The target is a BrnT family toxin from Nostocales. Its site spans a strand surface bearing Leu38, Tyr51, His67 and Tyr69, a loop carrying Tyr40, Pro42 and Glu43, and a helical stretch from Arg87 to Phe95.

Target sequence: MSELRFEWDERKAKSNEQKHGVSFNEAETVFYDENARLLYDPEHSLEEDRYILLGMSASLRLLLVCHLYQESQEVIRIISARKATKREHQQYQSFLS

The binder is an antibody Fv, starting as: VH: EVQLQESGPSLVKPSQTLSLTCSVTGDSVSGGIWSWIRKFPGNKLEYMGYIDLYGGILYHPSLKSRISITRDTSKNQYYLQLNSVTTEDTATYYCARGILDYWGQGTSVTVSS VL: DIVLTQSPATLSVTPGDSVSLSCRASQSVDGYLHWYQQKSHESPRLLIKYANRLHSGIPSRFSGSGSGTDFTLSINSVETEDFGMYFCQQWWNAPPTFGGGTKLEIK

In silico complex, binder last:
């Protein structure tokens, strides 16, 4: 994937960084991890275009990035991002190779 | 309403390639996660693999050397290719969306000489 | 691979009975466990997602419980249309796997 378009609410980005220590600029780098895995958000219906991306950031941290994919505009809207838990690291490892 | 429909041959000879098409209406294959599953005689289900909206691929490790899953977003279809089939590949093949909340009707494939 | 063991293999009941079907995972799948029904000559149908969430359009007599390694599908007052195969499925680790199934049949 060579060119991805991102958007977010700047107030949400600031509050996410204060709460989780993850900037949305770092979160967007996860979309370039070729080993990243797309999951459905268990808290939302499958009819929402809301997903979780589990993958490595450019800062070499494993993150979960909650986002919407706006297909008609081909834009990724980042909603939240946090560091992966120990169990989510294990989950990521299961998808490698 | 989301609908998935498998199509392809019902009989394939050993050592040949099995090719199946999933045609999707009511949703777009350019979003979400799109899966292939098969059911063997004796009611055993096997998850074969998926392609996702970002082009991410998962294959079952036992099939990795001979399976390919691809899509054509302009036709709203995605495909299964399984090379070098044997009689052990005889099964009903299903396409499915997401966490498998929508399934196709299934297509029965027999591998026999 | 995470192995899902379903028990019993066959359950013979009379309509109106309440039943429980078991699914045990060889390692924790957290709540990433789903339940499917498959009747003869039909495609599987999602019943319960994420261990305990009823899928849209599924009758409320179906419910799910459990977490980690032990999961249960319950049917309160079995109806004649409920007979068929029931499968659990995990999507915590790759590859996703299915249980061997429980056949619910009329006594």
């Amino acid at each position: 994937m060579s060119e991805l378009r991102f958007e977010w609410d700047e107030r949400k980005a600031k509050s996410n960084e204060q709460k989780h220590g993850v900037s949305f600029n770092e979160a967007e780098t996860v979309f370039y991890d070729e080993n990243a895995r797309l999951l459905y958000d268990p808290e939302h219906s499958l009819e929402e275009d809301r997903y979780i991306l589990l993958g490595m950031s450019a800062s070499l941290r494993l993150l979960l990035v909650c986002h919407l994919y706006q297909e008609s505009q081909e834009v990724i809207r980042i909603i939240s991002a946090r560091k992966a838990t120990k169990r989510e690291h294990q989950q990521y490892q299961s998808f490698l190779s | 309403e989301v609908q998935l429909q498998e199509s392809g041959p019902s009989l394939v000879k050993p050592s040949q390639t099995l090719s199946l098409t999933c045609s999707v209406t009511g949703d777009s294959v350019s979003g979400g996660i799109w899966s292939w599953i098969r059911k063997f005689p004796g009611n055993k289900l096997e998850y074969m693999g998926y392609i996702d909206l970002y082009g991410g691929i998962l294959y079952h490790p036992s099939l990795k050397s001979r399976i390919s899953i691809t899509r054509d977003t302009s036709k709203n279809q995605y495909y299964l290719q399984l090379n070098s089939v044997t009689t052990e590949d005889t099964a009903t093949y299903y396409c499915a969306r997401g966490i498998l909340d929508y399934w196709g009707q299934g297509t029965s494939v027999t591998v026999s000489s | 691979d995470i192995v899902l063991t379903q028990s019993p293999a066959t359950l013979s009941v009379t309509p109106g009975d309440s039943v429980s079907l078991s699914c045990r995972a060889s390692q924790s799948v957290d709540g990433y466990l789903h339940w499917y029904q498959q009747k003869s000559h039909e495609s599987p149908r999602l019943l319960i997602k994420y261990a305990n969430r009823l899928h849209s359009g599924i009758p409320s007599r179906f419910s799910g419980s459990g977490s980690g390694t032990d999961f249960t599908l319950s049917i309160n007052s079995v109806e004649t249309e409920d007979f068929g195969m029931y499968f659990c499925q995990q999507w915590w680790n790759a590859p996703p796997t299915f249980g061997g199934g429980t056949k619910l049949e009329i006594k």

Numbering is sequential along each chain, and residues without a heavy-chain or light-chain label belong to the target. Every structure and every effect on binding described here is predicted by computation, not measured.

## Candidate 1

Heavy-chain G98R with light-chain R53L leaves predicted binding about the same. The new CDR-H3 arginine rests against Tyr40, which glycine only grazes, while the leucine gives up a salt bridge to Glu43 and a hydrogen bond to the Pro42 backbone. Gain and loss may cancel. The starting sequence remains the working design, the basis for the next comparison.

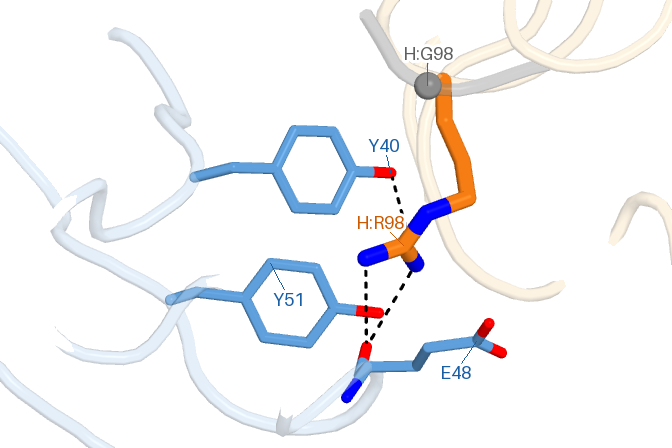
Heavy-chain G98R, with the old side chain gray, the new one orange, and target Tyr40, Glu48 and Tyr51 blue. The close-ups each come from a single predicted structure, whose polar contacts are dashed; the text goes by what most predictions agree on, which may be fewer bonds.

## Candidate 2

With heavy-chain Y54A/I99K, the antibody is far less likely to bind, by the model. In the working design, heavy-chain Tyr54 of CDR-H2 nestles among Phe31, Leu38, His67, Tyr69 and Ile76, and heavy-chain Ile99 leans on Tyr40. The candidate cannot be placed reliably. Emptying that largely nonpolar pocket, bringing a charge to Tyr40, or both could be responsible.

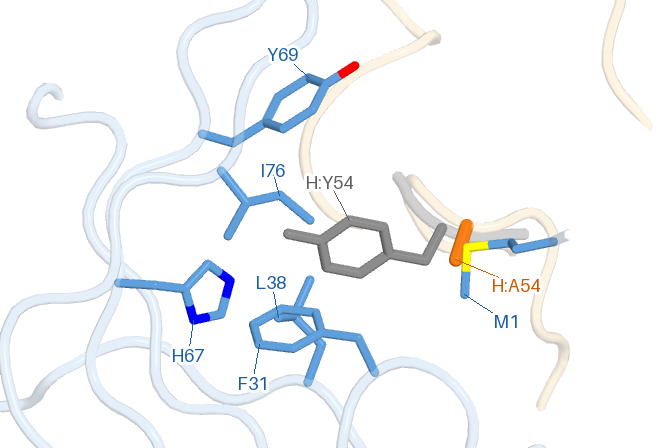
Heavy-chain Y54A laid onto the earlier design's pose, with target Phe31, Leu38, His67, Tyr69 and Ile76.

## Candidate 3

Heavy-chain Y54F weakens predicted binding. Phenylalanine still meets Phe31, Leu38 and Ile76, but loses the tyrosine's hydrogen bond to His67 and its packing against His67 and Tyr69. Only a hydroxyl is removed, so that group probably both supplies a polar bond and seats the ring.

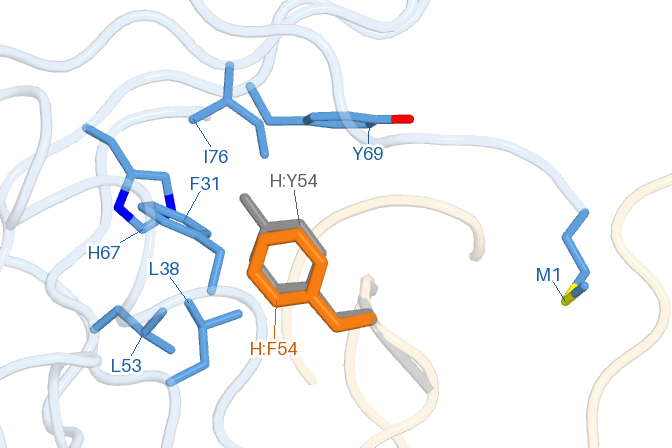
Heavy-chain Y54F among target Phe31, Leu38, His67, Tyr69 and Ile76.

## Candidate 4

The modelled interface deteriorates under heavy-chain R97A with light-chain Y50I. The isoleucine keeps the tyrosine's contact with Pro42 and adds Tyr40, yet the backbone hydrogen bond from heavy-chain Ile33 to Tyr40 disappears. Neither arginine nor alanine at heavy-chain position 97 steadily touches the target, so any effect there is presumably indirect, perhaps through the shape of CDR-H3.

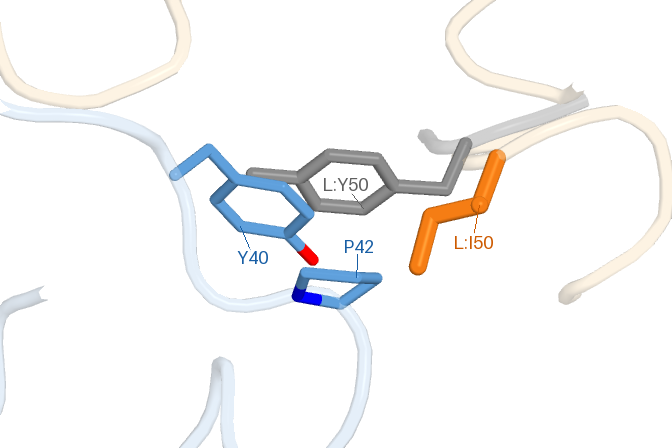
Light-chain Y50I beside target Tyr40 and Pro42.

## Candidate 5

Heavy-chain V29K/L53I strengthens predicted binding and becomes the working design. Unlike valine, the CDR-H1 lysine brushes Asp49 and Glu71, whose negative charges may suit it. The isoleucine retains leucine's partners, Leu38, Tyr51 and Tyr69. Elsewhere, heavy-chain Tyr50 gains a hydrogen bond to Arg37 and heavy-chain Ser28 loses one to Glu71. Neither substitution can be credited alone.

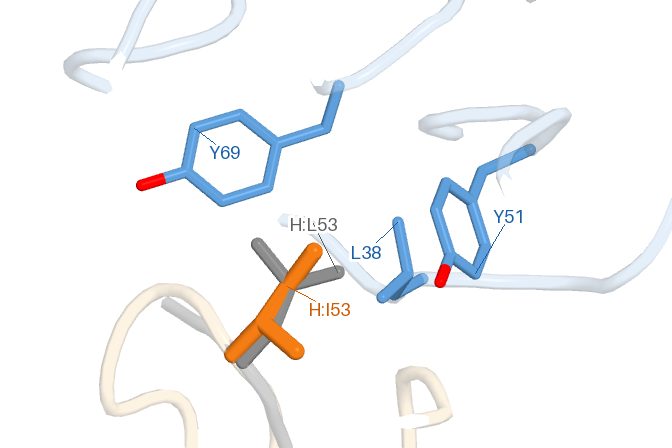
Heavy-chain L53I with target Leu38, Tyr51 and Tyr69.

## Candidate 6

With heavy-chain G56A, the modelled interface improves, and the substitution is carried forward. Alanine lightly touches Ala36 and Arg37, where glycine has no lasting contact, while light-chain Ser28 loses a hydrogen bond to Arg87. These contacts hardly explain the gain; alanine may steady CDR-H2 by restricting its backbone.

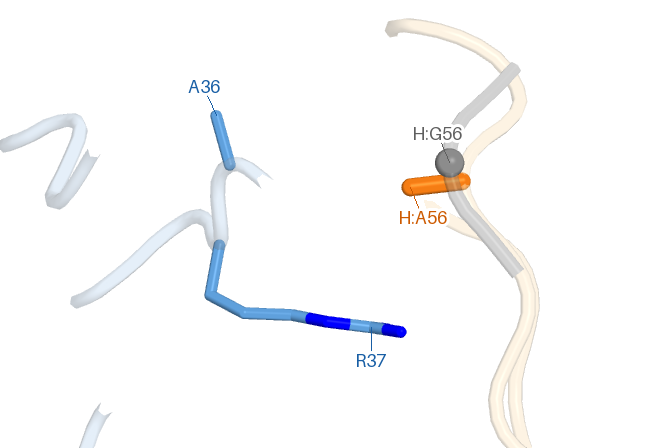
Heavy-chain G56A beside target Ala36 and Arg37.

## Candidate 7

Predicted binding is weaker with heavy-chain G32S/I53L. Serine hydrogen-bonds to Tyr40, which glycine only skims, and the restored leucine keeps isoleucine's partners. Nearby, heavy-chain Gly31 switches its backbone hydrogen bond from Tyr40 to Tyr51, heavy-chain Ser30 gains a bond to Glu71, and heavy-chain Tyr54 loses its packing against Tyr69. The rearrangement may cost more than the new bonds return.

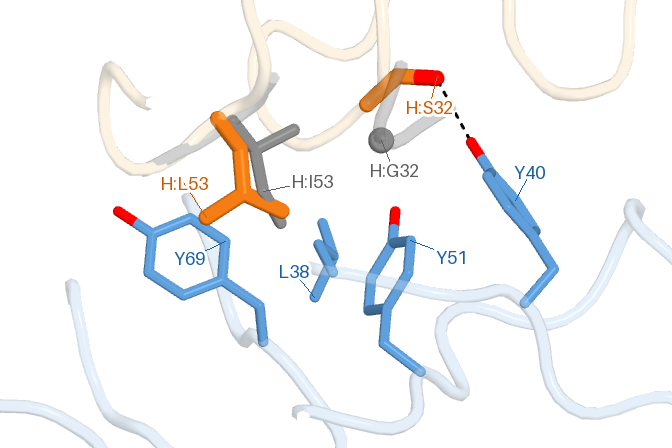
Heavy-chain G32S/I53L with target Leu38, Tyr40, Tyr51 and Tyr69.

## Candidate 8

Heavy-chain Y50F/Y54L makes predicted binding much weaker, and no dependable complex emerges. The substitutions remove the hydroxyls that bond to Arg37 and His67, respectively. Leucine is also probably a poor match for a pocket that accommodates a flat ring, though the two effects cannot be separated.

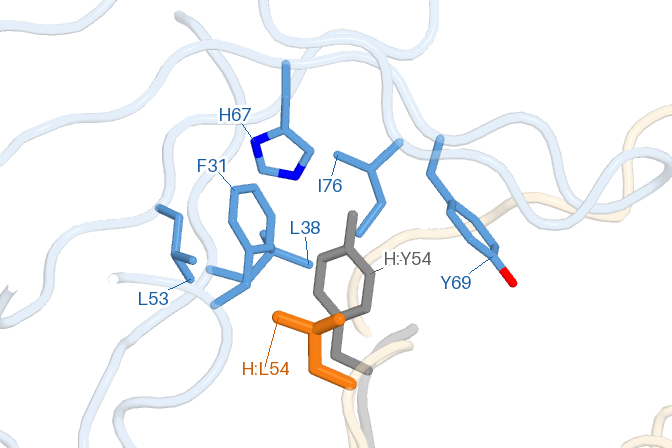
Heavy-chain Y54L among target Phe31, Leu38, His67, Tyr69 and Ile76.

## Candidate 9

By the model, heavy-chain Y54P/L58Y is far less likely to bind. Its position on the target is uncertain, so the explanation rests on the old contacts. Proline removes the pocket-filling ring and may distort CDR-H2, while tyrosine may be too bulky where leucine meets Phe95.

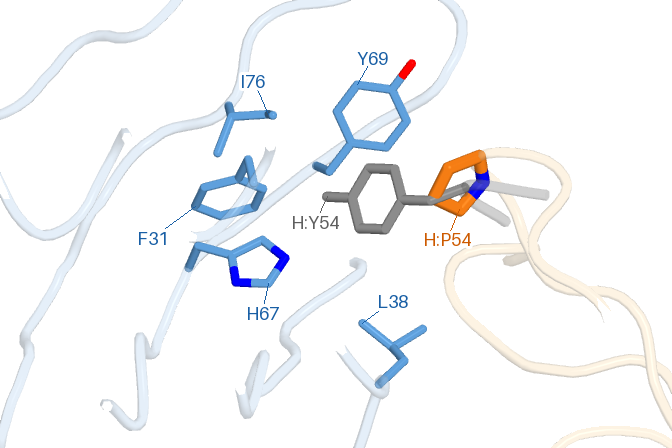
Heavy-chain Y54P laid onto the earlier design's pose, with target Phe31, Leu38, His67, Tyr69 and Ile76.

## Candidate 10

Under heavy-chain L58N, the modelled interface deteriorates. Leucine lies against Phe95, whereas asparagine scarcely reaches it. A polar amide is probably a poor cover for this aromatic surface, and a regained hydrogen bond from light-chain Ser28 to Arg87 does not compensate.

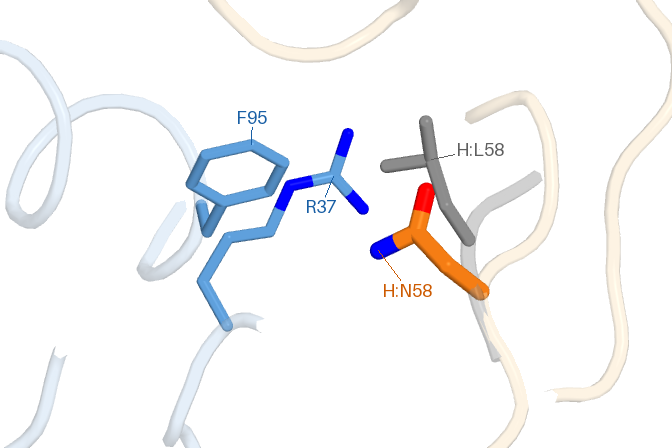
Heavy-chain L58N near target Arg37 and Phe95.

## Candidate 11

Light-chain S28A makes no appreciable difference to predicted binding and is not adopted. This CDR-L1 serine has no stable target contact in the working design. Alanine forms a backbone hydrogen bond to Arg87, which needs no side-chain hydroxyl and apparently adds little.

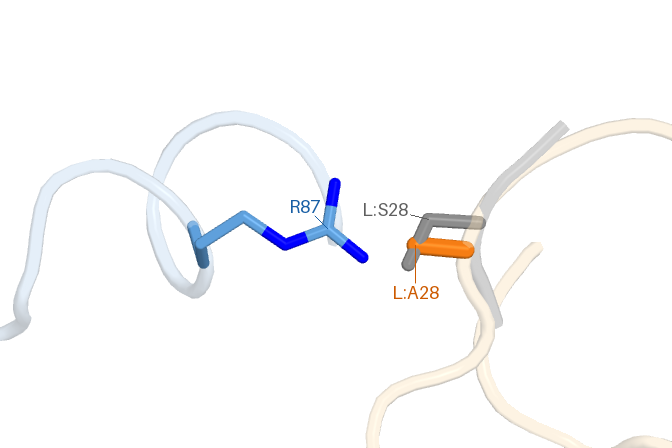
Light-chain S28A beside target Arg87.

## Candidate 12

Light-chain Y50G gives weaker predicted binding. The CDR-L2 tyrosine rests on Pro42, a commonly favorable pairing of rings, and glycine leaves nothing in its place. That loss seems to outweigh new hydrogen bonds from the heavy-chain Ser30 backbone to Tyr51 and from light-chain Ser28 to Arg87.

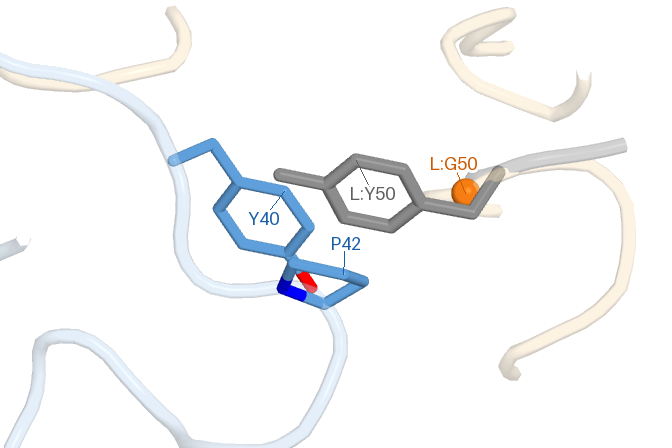
Light-chain Y50G with target Tyr40 and Pro42.

## Candidate 13

Combining heavy-chain Y54L with light-chain Y50P weakens predicted binding severely. No trustworthy arrangement of the complex is found. One substitution takes the ring and hydroxyl from the His67 pocket and the other takes the aromatic ring from Pro42, plausibly undermining two parts of the interface at once.

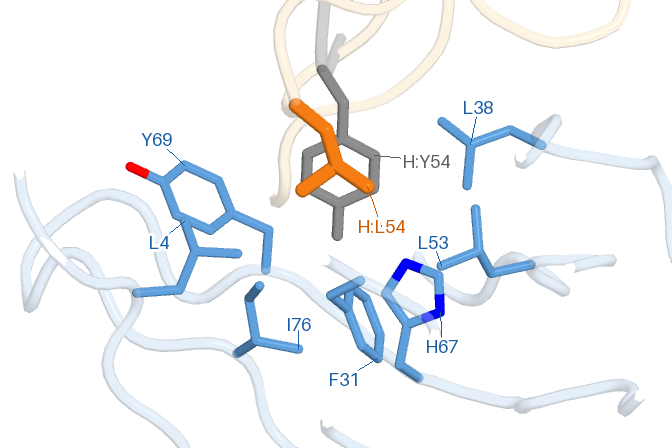
Heavy-chain Y54L with target Phe31, Leu38, His67, Tyr69 and Ile76.

## Candidate 14

Light-chain K49Y/Y50F is about as likely to bind, by the model, as the working design, which stays in place. The new framework tyrosine reaches Leu46, where lysine has no steady partner, and phenylalanine covers Tyr40 and Asp41 as well as Pro42. Light-chain Ser28 also bonds to Arg87 again. Broader contact does not necessarily bring a predicted gain.

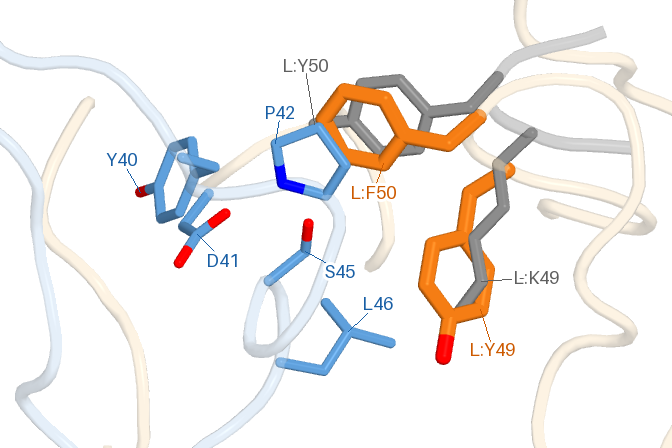
Light-chain K49Y/Y50F along target Tyr40, Asp41, Pro42, Ser45 and Leu46.

## Candidate 15

The modelled interface deteriorates sharply with heavy-chain I33M/D52I. Both positions still touch Leu38, but methionine loses isoleucine's packing and backbone hydrogen bond with Tyr40. Heavy-chain Gly31 also loses its bond to Tyr40, heavy-chain Tyr50 its bond to Arg37, and heavy-chain Ile53 its contact with Leu38. Such widespread losses suggest that CDR-H1 and CDR-H2 no longer sit snugly.

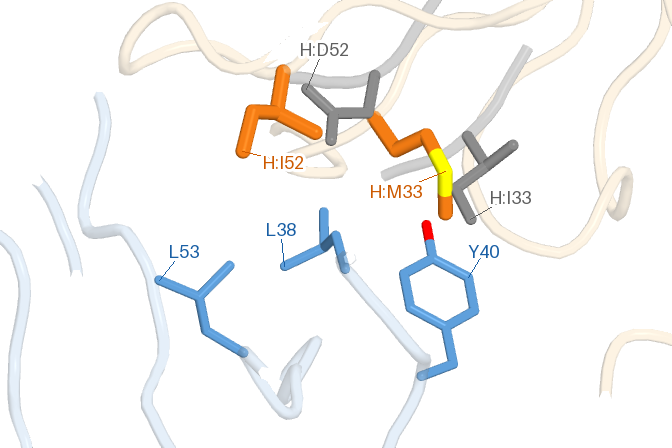
Heavy-chain I33M/D52I with target Leu38, Tyr40 and Leu53.

## Candidate 16

Predicted binding is stronger with light-chain S28A/N93G, and both substitutions join the working design. Alanine again bonds to Arg87 through its backbone. Glycine only grazes Ser94 and Phe95, where asparagine presses against Ser94, but neighboring light-chain Trp92 now reaches Gln90. Heavy-chain Tyr54 loses packing against His67 while keeping the hydrogen bond. Since S28A alone is neutral, the gain appears to require N93G, perhaps because glycine lets CDR-L3 settle against the helix.

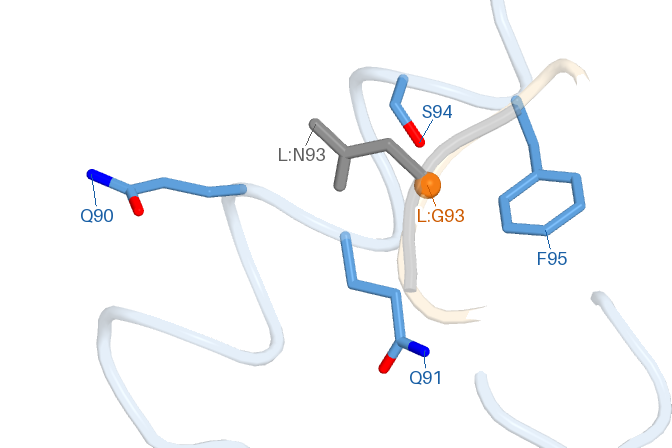
Light-chain N93G beside target Gln90, Gln91, Ser94 and Phe95.

## Candidate 17

Heavy-chain K29V with light-chain W92F makes binding less likely, by the model. Valine gives up lysine's contact with Asp49, and phenylalanine keeps Arg87 and Gln91 but misses Gln90, which the larger tryptophan reaches. Light-chain Arg53 also loses its packing against Pro42, although heavy-chain Ser28 recovers its hydrogen bond to Glu71. Either substitution could account for the decline, and neither is kept.

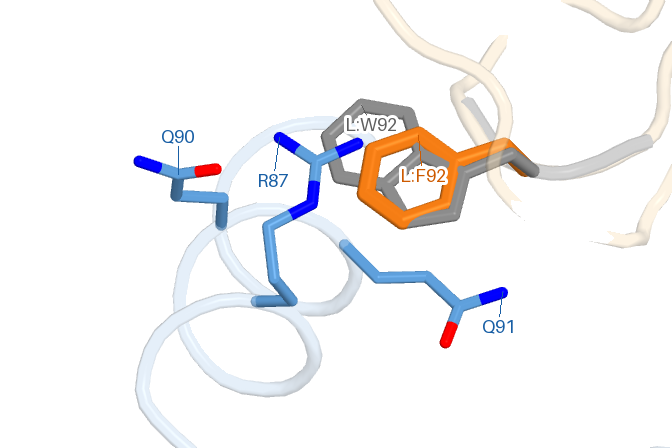
Light-chain W92F with target Arg87, Gln90 and Gln91.

## The final design and what the target favors

Candidate 16 is the best overall, with much stronger predicted binding than the start. It carries heavy-chain V29K/L53I/G56A and light-chain S28A/N93G.

Final sequence: VH: EVQLQESGPSLVKPSQTLSLTCSVTGDSKSGGIWSWIRKFPGNKLEYMGYIDIYGAILYHPSLKSRISITRDTSKNQYYLQLNSVTTEDTATYYCARGILDYWGQGTSVTVSS VL: DIVLTQSPATLSVTPGDSVSLSCRASQAVDGYLHWYQQKSHESPRLLIKYANRLHSGIPSRFSGSGSGTDFTLSINSVETEDFGMYFCQQWWGAPPTFGGGTKLEIK

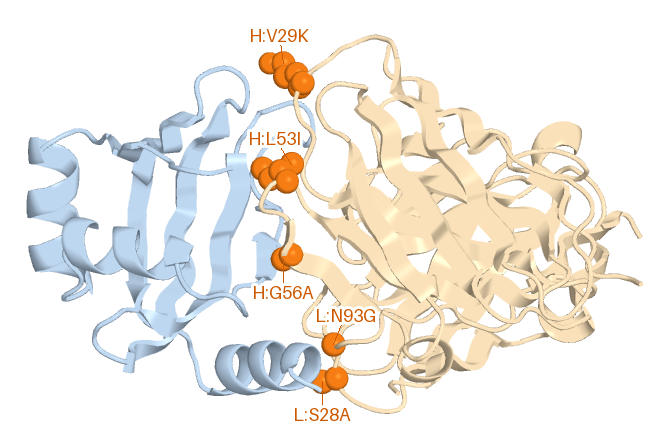
The whole final complex, with the target pale blue, the binder pale orange, and side chains that differ from the start as orange spheres.

The predictions favor, above all, tyrosine at heavy-chain position 54, its ring in the nonpolar pocket and its hydroxyl bonded to His67. Around it they favor aliphatic side chains: heavy-chain Ile33 against Leu38 and Tyr40, heavy-chain Ile53 on the strands, and heavy-chain Leu58 against Phe95. Pro42 appears to suit an aromatic ring at light-chain position 50, with or without a hydroxyl.

Along the helix, the preferred arrangement pairs light-chain Trp92 with a neighboring glycine, while heavy-chain position 56 does better with alanine than glycine. Complementary charges complete the modelled interface, with heavy-chain Lys29 near Asp49 and light-chain Asp30 at Arg87, though neither is tested alone.

The predictions argue against replacing the pocket tyrosine, facing Phe95 with a small polar side chain in place of leucine, uncovering Pro42, or disturbing the backbone hydrogen bonds from CDR-H1 to Tyr40.